Shaping a helical minibinder against a DUF3303 protein

One isoleucine on a strand of the target offers a binder both a greasy side chain to lean on and backbone atoms free for hydrogen bonding. The target is a bacterial DUF3303 domain-containing protein, and the binder is a 90-residue design with three helices. All structures and effects described here are computed predictions, judged at the interface, and none has been measured.

Target sequence: MLFAIYYEMTPEHRDEVLKRFQKLGDAAPEGMKVVGNWLSVTLLEGWSIVEANDIADLGKLFQSWTDLNVNHITPVFDEDAAHRFLSANKK

Starting binder sequence: SKEEREEILSDELENLLAGYQKQQRAFQRKYQSGYRAIRKLAESDDGDPELVKKLEKDLPKDGKGYFEFQLEYLEEIAAIFDALEEIAEN

Backbone model:
Amino acid sequence: MLFAIYYEMTPEHRDEVLKRFQKLGDAAPEGMKVVGNWLSVTLLEGWSIVEANDIADLGKLFQSWTDLNVNHITPVFDEDAAHRFLSANKK
Amino acid sequence: SKEEREEILSDELENLLAGYQKQQRAFQRKYQSGYRAIRKLAESDDGDPELVKKLEKDLPKDGKGYFEFQLEYLEEIAAIFDALEEIAEN
Repeated sequence: MLFAIYYEMTPEHRDEVLKRFQKLGDAAPEGMKVVGNWLSVTLLEGWSIVEANDIADLGKLFQSWTDLNVNHITPVFDEDAAHRFLSANKK
Repeated sequence: SKEEREEILSDELENLLAGYQKQQRAFQRKYQSGYRAIRKLAESDDGDPELVKKLEKDLPKDGKGYFEFQLEYLEEIAAIFDALEEIAEN
């Protein structure tokens, strides 16, 4: 399942957050994948797409970040998954 | 029946997603003004570092609770998606 993560940080914590995001793939539990990560040009907010099969793995990866930034997590479809879901449930 | 189970699960999923989105948006609004003000000052050439620190101290302190709320909802949402996928496979 895919998750979109919008995150916000302060200048106080920005350098540590950015350092951790550069290594996010290395810290990801087996079965998780960081599909992509984007930062605003101000480097004080950003977006990640993460694939996770177990919600507990999201907890393992991001629980230690709750003192550094705020994460807004939304489950999402890619375009193919959205079409499959809509086709299966349209009638 | 298979069709009845799918309908029940789809209705529950729709309600969970709507509830999650509504509550998540309320948390976002709670954080929004402080983080936006900090970003605006940090982007300013004449931003005051001491004012930025003061705004940082005034940010909401319930970030851990907000994260845990999100995980609880996502566990329920993911469980329903898994159940719907399992029904579709059988």

That isoleucine is the target's I73, and the binder's Y20, Q24 and Q70 hydrogen bond to its backbone. On one side lie the target's hydrophobic F3, I55 and P75, and on the other V70 and H72, then the acidic E8 and E45. Each step mutates the parent, meaning the best design so far, and is compared with it. Mutations always refer to binder residues.

The first step, R39→K, is predicted to bind much more weakly. In the parent, this first-helix arginine forms salt bridges with the target's E8 and E45 and rests against L44. With lysine, the binder cannot be placed reliably. The charge is unchanged, so the likely loss is arginine's longer reach and broad tip, which can span neighboring carboxylates.

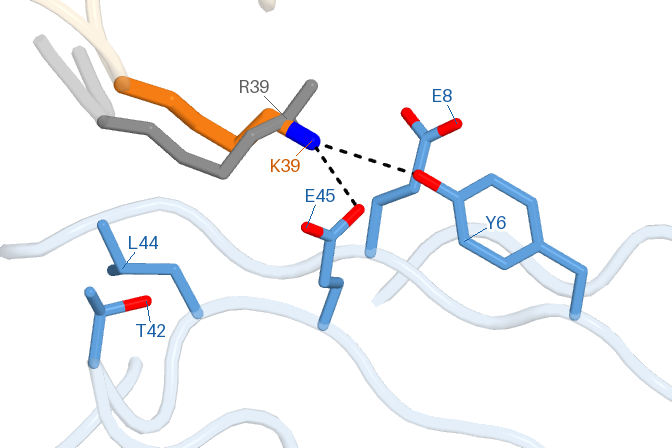
R39→K near the target's E8, L44 and E45, with the old side chain in gray, the new one in orange and target residues in blue. In every panel, a dashed line is a polar contact in that particular model; the text follows the consensus of the predictions, so the two can differ.

With S10→A, predicted affinity is essentially unchanged. The serine, early in the first helix, hydrogen bonds to the target's N89, whereas alanine makes no lasting contact. That bond seems to be worth little, perhaps because water can satisfy both partners. The parent stays.

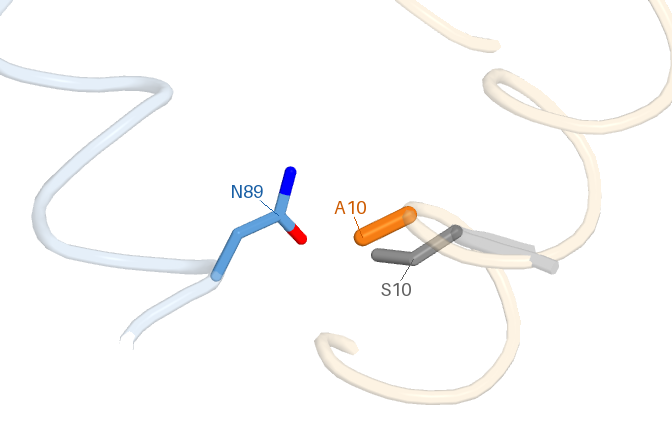
S10→A beside the target's N89.

Together, Q24→T and A78→I come out far behind in the prediction. The parent's Q24 reaches the backbone of the target's I73, and A78, in the third helix, sits against the target's I55. The variant has no dependable binding position. Threonine may be too short for the bond, or isoleucine too bulky for the space, but the pair cannot be separated.

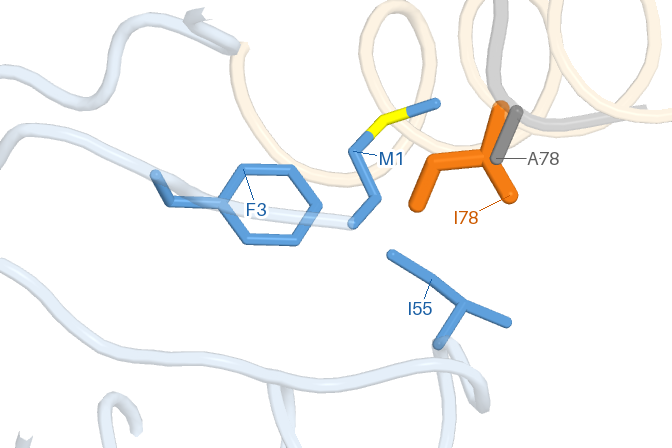
A78→I among the target's M1, F3 and I55.

Y66→L is predicted to weaken binding. The third-helix tyrosine lies against the target's V70 and H72 and hydrogen bonds to the histidine, while leucine only grazes V70 and N71. The binder's Y35 also slips off the target's E8 and V70. Hydrophobicity alone appears insufficient where a ring and hydroxyl both find partners.

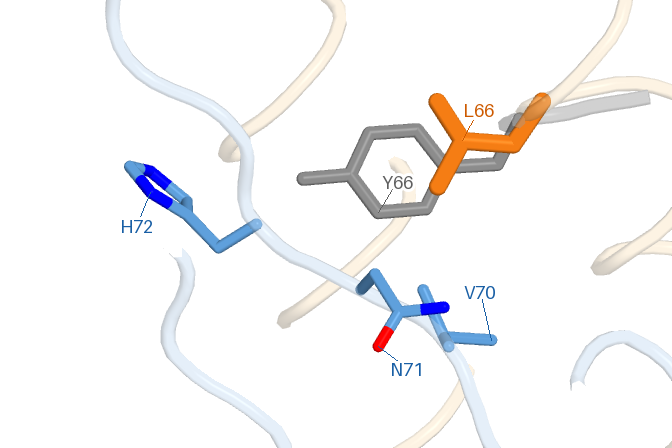
Y66→L next to the target's V70, N71 and H72.

For E56→N, the predicted effect is strongly negative. This second-helix glutamate touches the target's T10 and hydrogen bonds to the backbone of E12, although it sits near E12's own negative charge. Asparagine removes that repulsion, yet the model finds no trustworthy placement for the binder. The glutamate's length may matter more than the unfavorable charge pairing.

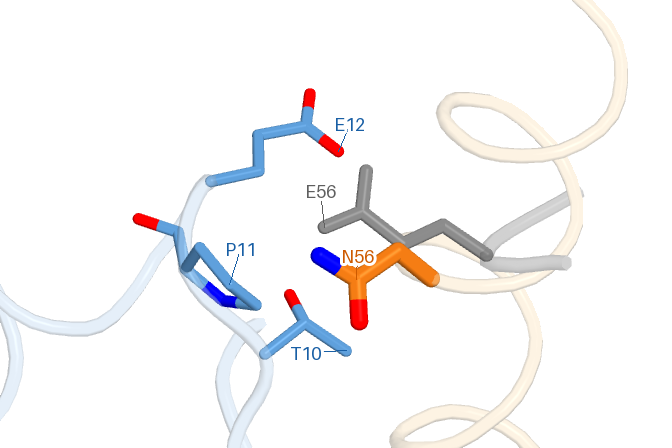
E56→N by the target's T10, P11 and E12, with the variant laid onto the earlier design's pose.

The combination of S10→A and A88→Q is predicted to bind more tightly, and it becomes the parent. A10 gives up the serine's hydrogen bond and just brushes the target's N89. At the end of the third helix, where alanine had no stable contact, Q88 lightly reaches the target's R84 and A88. Since S10→A alone was neutral, the gain probably comes from the longer glutamine, alone or in concert with A10.

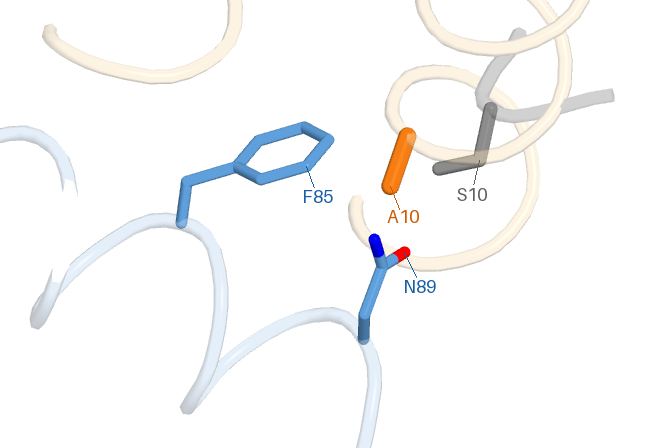
S10→A near the target's F85 and N89.

Pairing Q32→H with R39→K leaves predicted affinity about level, so the parent is kept. The binder's Q32 lay against the target's Y6, and H32 instead hydrogen bonds to E8. K39 abandons the target's E8 and E45 for a salt bridge with E12, while the binder's Q28 and Y31 pick up E8. Lysine is thus tolerated in this setting, possibly because other residues now attend to E8, although the parent has also changed since it was first tried.

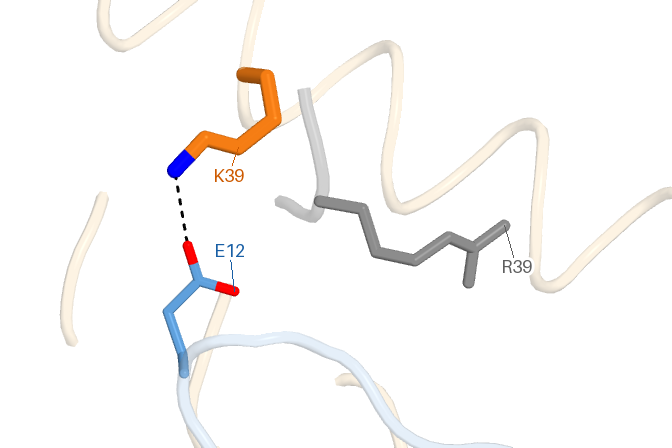
R39→K and the target's E12, with the old binder laid onto the new pose.

D11→N with Y20→H is predicted to weaken binding severely. In the parent's first helix, D11 has no regular partner and Y20 hydrogen bonds to the backbone of the target's I73. The variant's position on the target is left uncertain. Histidine may fall short of where the tyrosine hydroxyl reaches, but either mutation could be responsible.

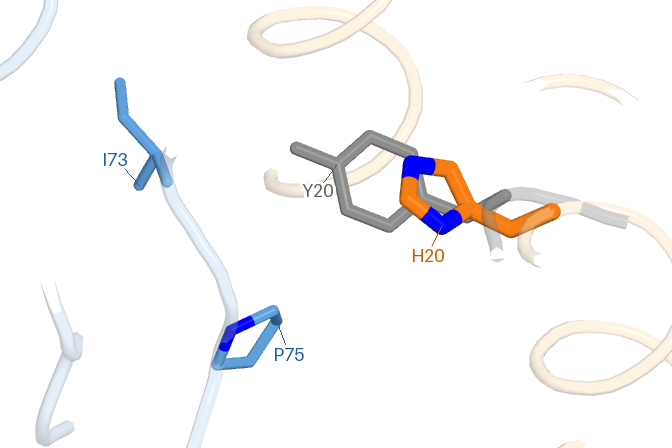
Y20→H beside the target's I73 and P75.

Q24→L comes out behind in the prediction. Leucine cannot make the glutamine's hydrogen bond to the backbone of the target's I73, and it finds no replacement contact. The binder's Y20 loses its bond to the same residue. This suggests that the strand needs a long polar partner at position 24, which would also fit the earlier threonine variant.

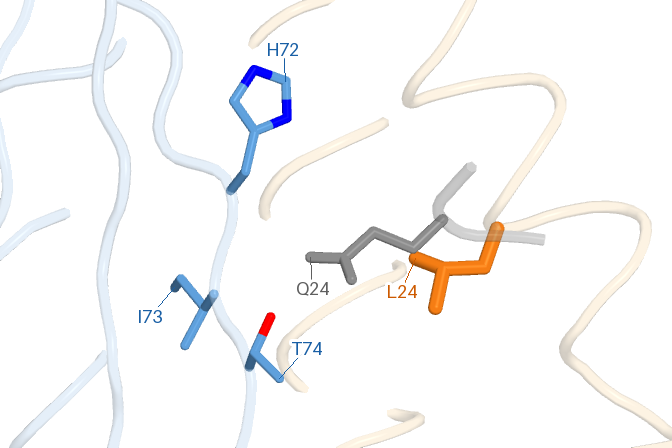
Q24→L facing the target's H72, I73 and T74.

After Y31→R, predicted affinity is much lower. Arginine still touches the target's V70, as this first-helix tyrosine did, but the binder's Y35, one turn along, comes away from the target's E8, M9 and V70. The ring may help seat its neighbor in a way that a flexible, charged chain cannot.

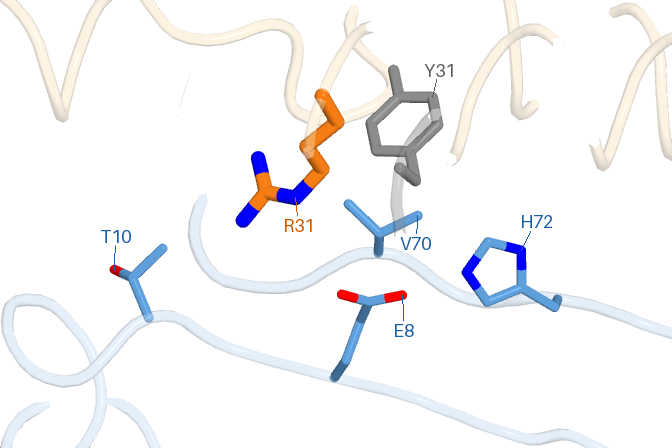
Y31→R among the target's E8, T10, V70 and H72.

F81→N is predicted to bind far more tightly and is carried forward as the parent. The third-helix phenylalanine lay against the target's M1 and F77, and asparagine keeps only M1. Meanwhile the binder's A10 settles against the target's F85, A88 and N89, although L74 leaves the target's I55. One plausible reading is that the bulky ring held the first helix away from the target's C-terminal helix. Giving up a local contact can let a neighboring surface fit better.

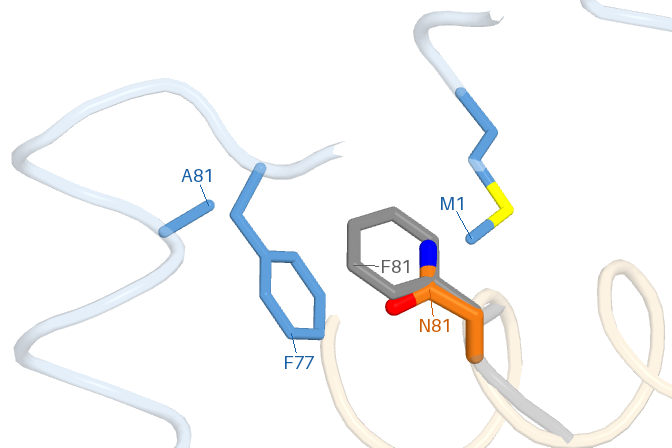
F81→N near the target's M1, F77 and A81.

Q28→K makes no real difference to predicted binding. This first-helix lysine lies more fully against the target's H72 than glutamine did, while the binder's F67 loses touch with the target's I73. The changes may offset each other, and the parent is retained.

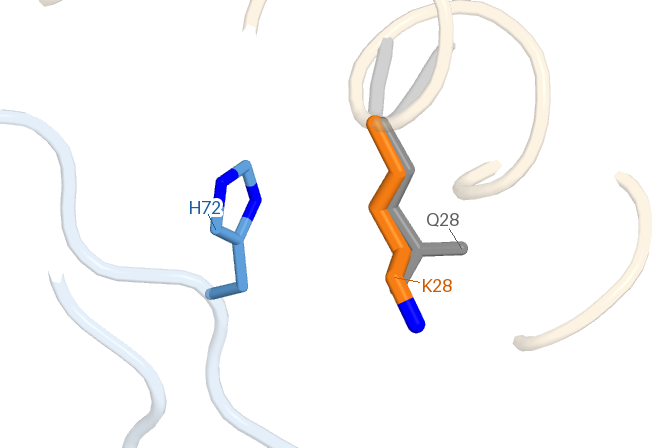
Q28→K beside the target's H72.

G63→R and A78→V together have a large negative predicted effect. In the third helix, G63 only skimmed the target's T66, whereas R63 bonds to its backbone and touches V70. V78 extends alanine's contact with the target's I55 to M1 and F3. Yet the binder's Y35 lifts off the target's E8, M9 and V70. The added bulk may disturb the overall fit, though this step cannot show which mutation does so.

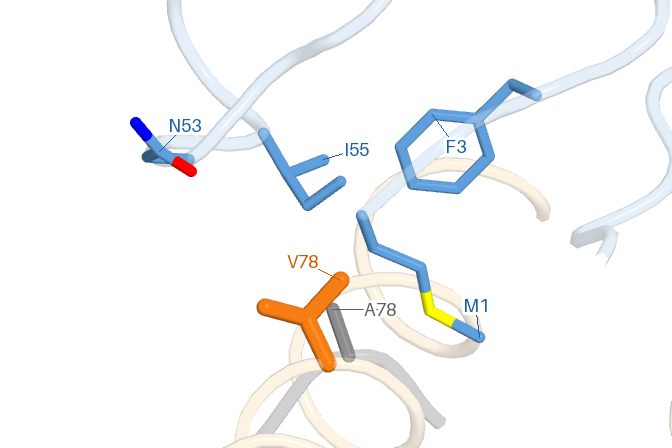
A78→V among the target's M1, F3, N53 and I55.

On its own, D11→N is predicted to bind much more weakly. Both side chains merely graze the target's N89, so the local contacts do not explain the drop. Farther off, the binder's E43 loses its hydrogen bond to the target's T42, and F67 leaves the target's I73. Attraction between the aspartate and the target's nearby K91 is one possibility. The result also warns against blaming Y20→H for the earlier pair's outcome.

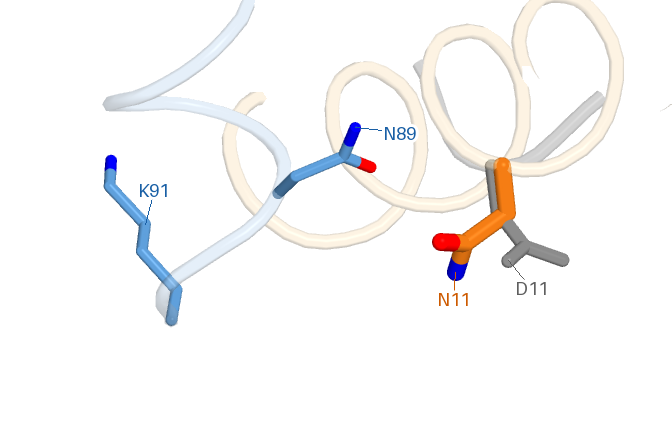
D11→N near the target's N89 and K91.

With E14→Y and L17→I, both in the first helix, the design falls far behind in the prediction. Y14 trades a hydrogen bond to the target's N89 for contact with F85, and I17 loses leucine's hold on the target's P75. The binder's R39 also parts from the target's E45. Either the lost polar contact or isoleucine's different branching could contribute.

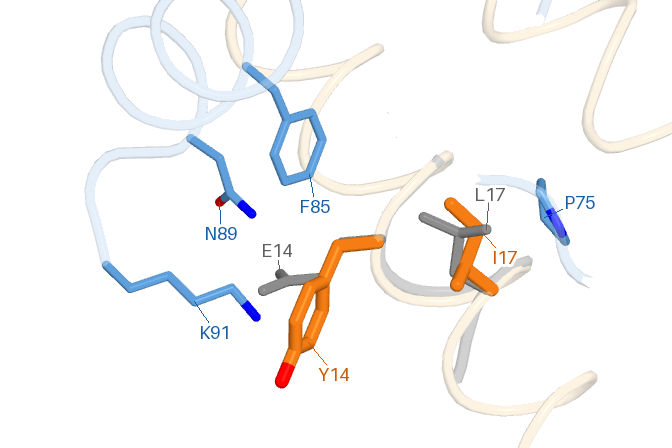
E14→Y and L17→I alongside the target's P75, F85, N89 and K91.

Y31→S lowers predicted affinity sharply. Serine gains a hydrogen bond to the target's E8 but gives up the tyrosine's contact with V70. As neither long arginine nor small serine substitutes here, the position seems to need the ring's broad, rigid surface.

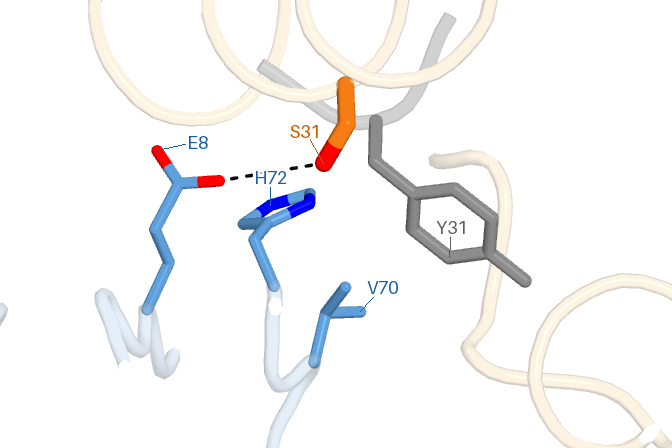
Y31→S among the target's E8, V70 and H72.

D11→N combined with P60→L is predicted to weaken binding, though less than D11→N alone. N11 brushes the target's N89 and K91. In the binder's loop before the third helix, proline had no consistent contact, and leucine now reaches the target's L68 and N69. That may repay part of the loss, but the binder's Y35 leaves the target's E8, M9 and V70, and the parent stands.

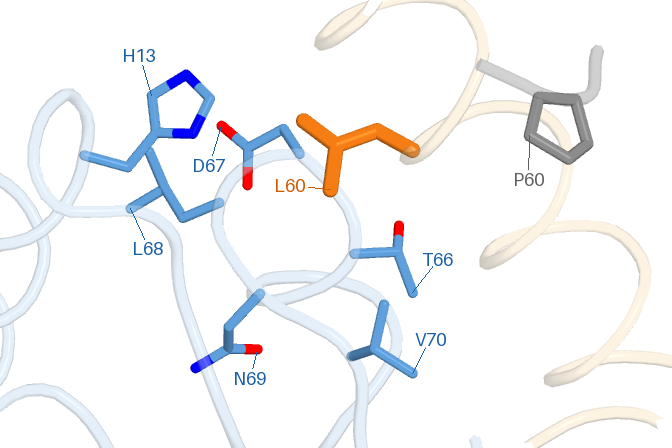
P60→L near the target's T66, D67, L68 and N69, with the old binder laid onto the new pose.

For A37→G with G63→R, predicted affinity is far lower. Neither residue at 37 engages the target, although glycine tends to loosen a helix. R63 again bonds to the backbone of the target's T66 and presses on V70, and the binder's Y35 again loses the target's E8, M9 and V70. The repeated pattern suggests that arginine crowds this region, but it is never tested alone.

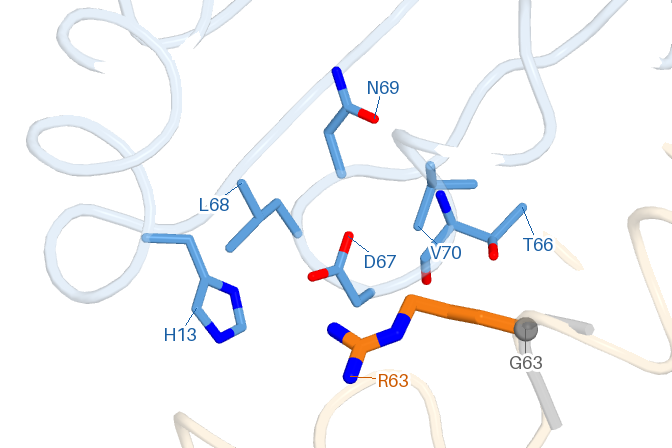
G63→R near the target's T66, N69 and V70.

The best design overall carries S10→A, F81→N and A88→Q. It is predicted to bind far more tightly than the starting design, and its interface is modelled with confidence.

Final binder sequence: SKEEREEILADELENLLAGYQKQQRAFQRKYQSGYRAIRKLAESDDGDPELVKKLEKDLPKDGKGYFEFQLEYLEEIAAINDALEEIQEN

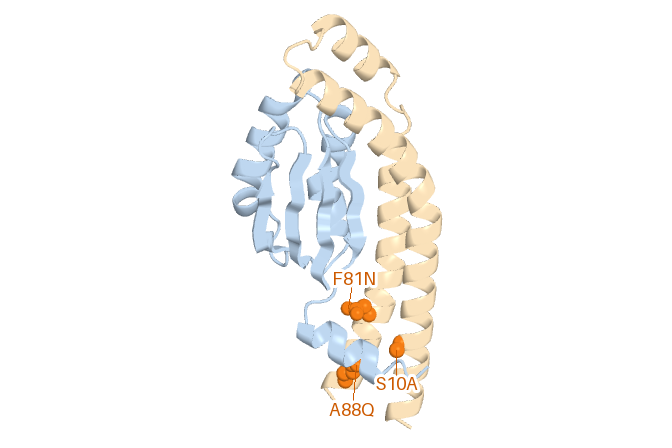
The final complex, with the target in pale blue, the binder in pale orange and side chains that differ from the start as orange spheres.

The predictions favor a binder that gives the backbone of the target's I73 long polar partners, supplied by Y20, Q24 and Q70. They favor tyrosines at binder positions 31 and 66 around the target's V70 and H72, with Y35 seated beside them. Arginine at 39 suits the target's E8 and E45, and the binder does best keeping E56 and D11. Its F67, L71 and L74 cover the target's hydrophobic surface, though no mutation tests them.

Toward the target's C-terminal helix, the favored binder combination is a small A10, asparagine in place of the ring at 81, and a glutamine at 88 that reaches the target's R84. The predictions discourage removing the tyrosine rings at 31 and 66, making position 24 hydrophobic, and accepting new contacts that dislodge Y35. Larger side chains at 63 and 78 also look unpromising, although that evidence comes only from paired mutations.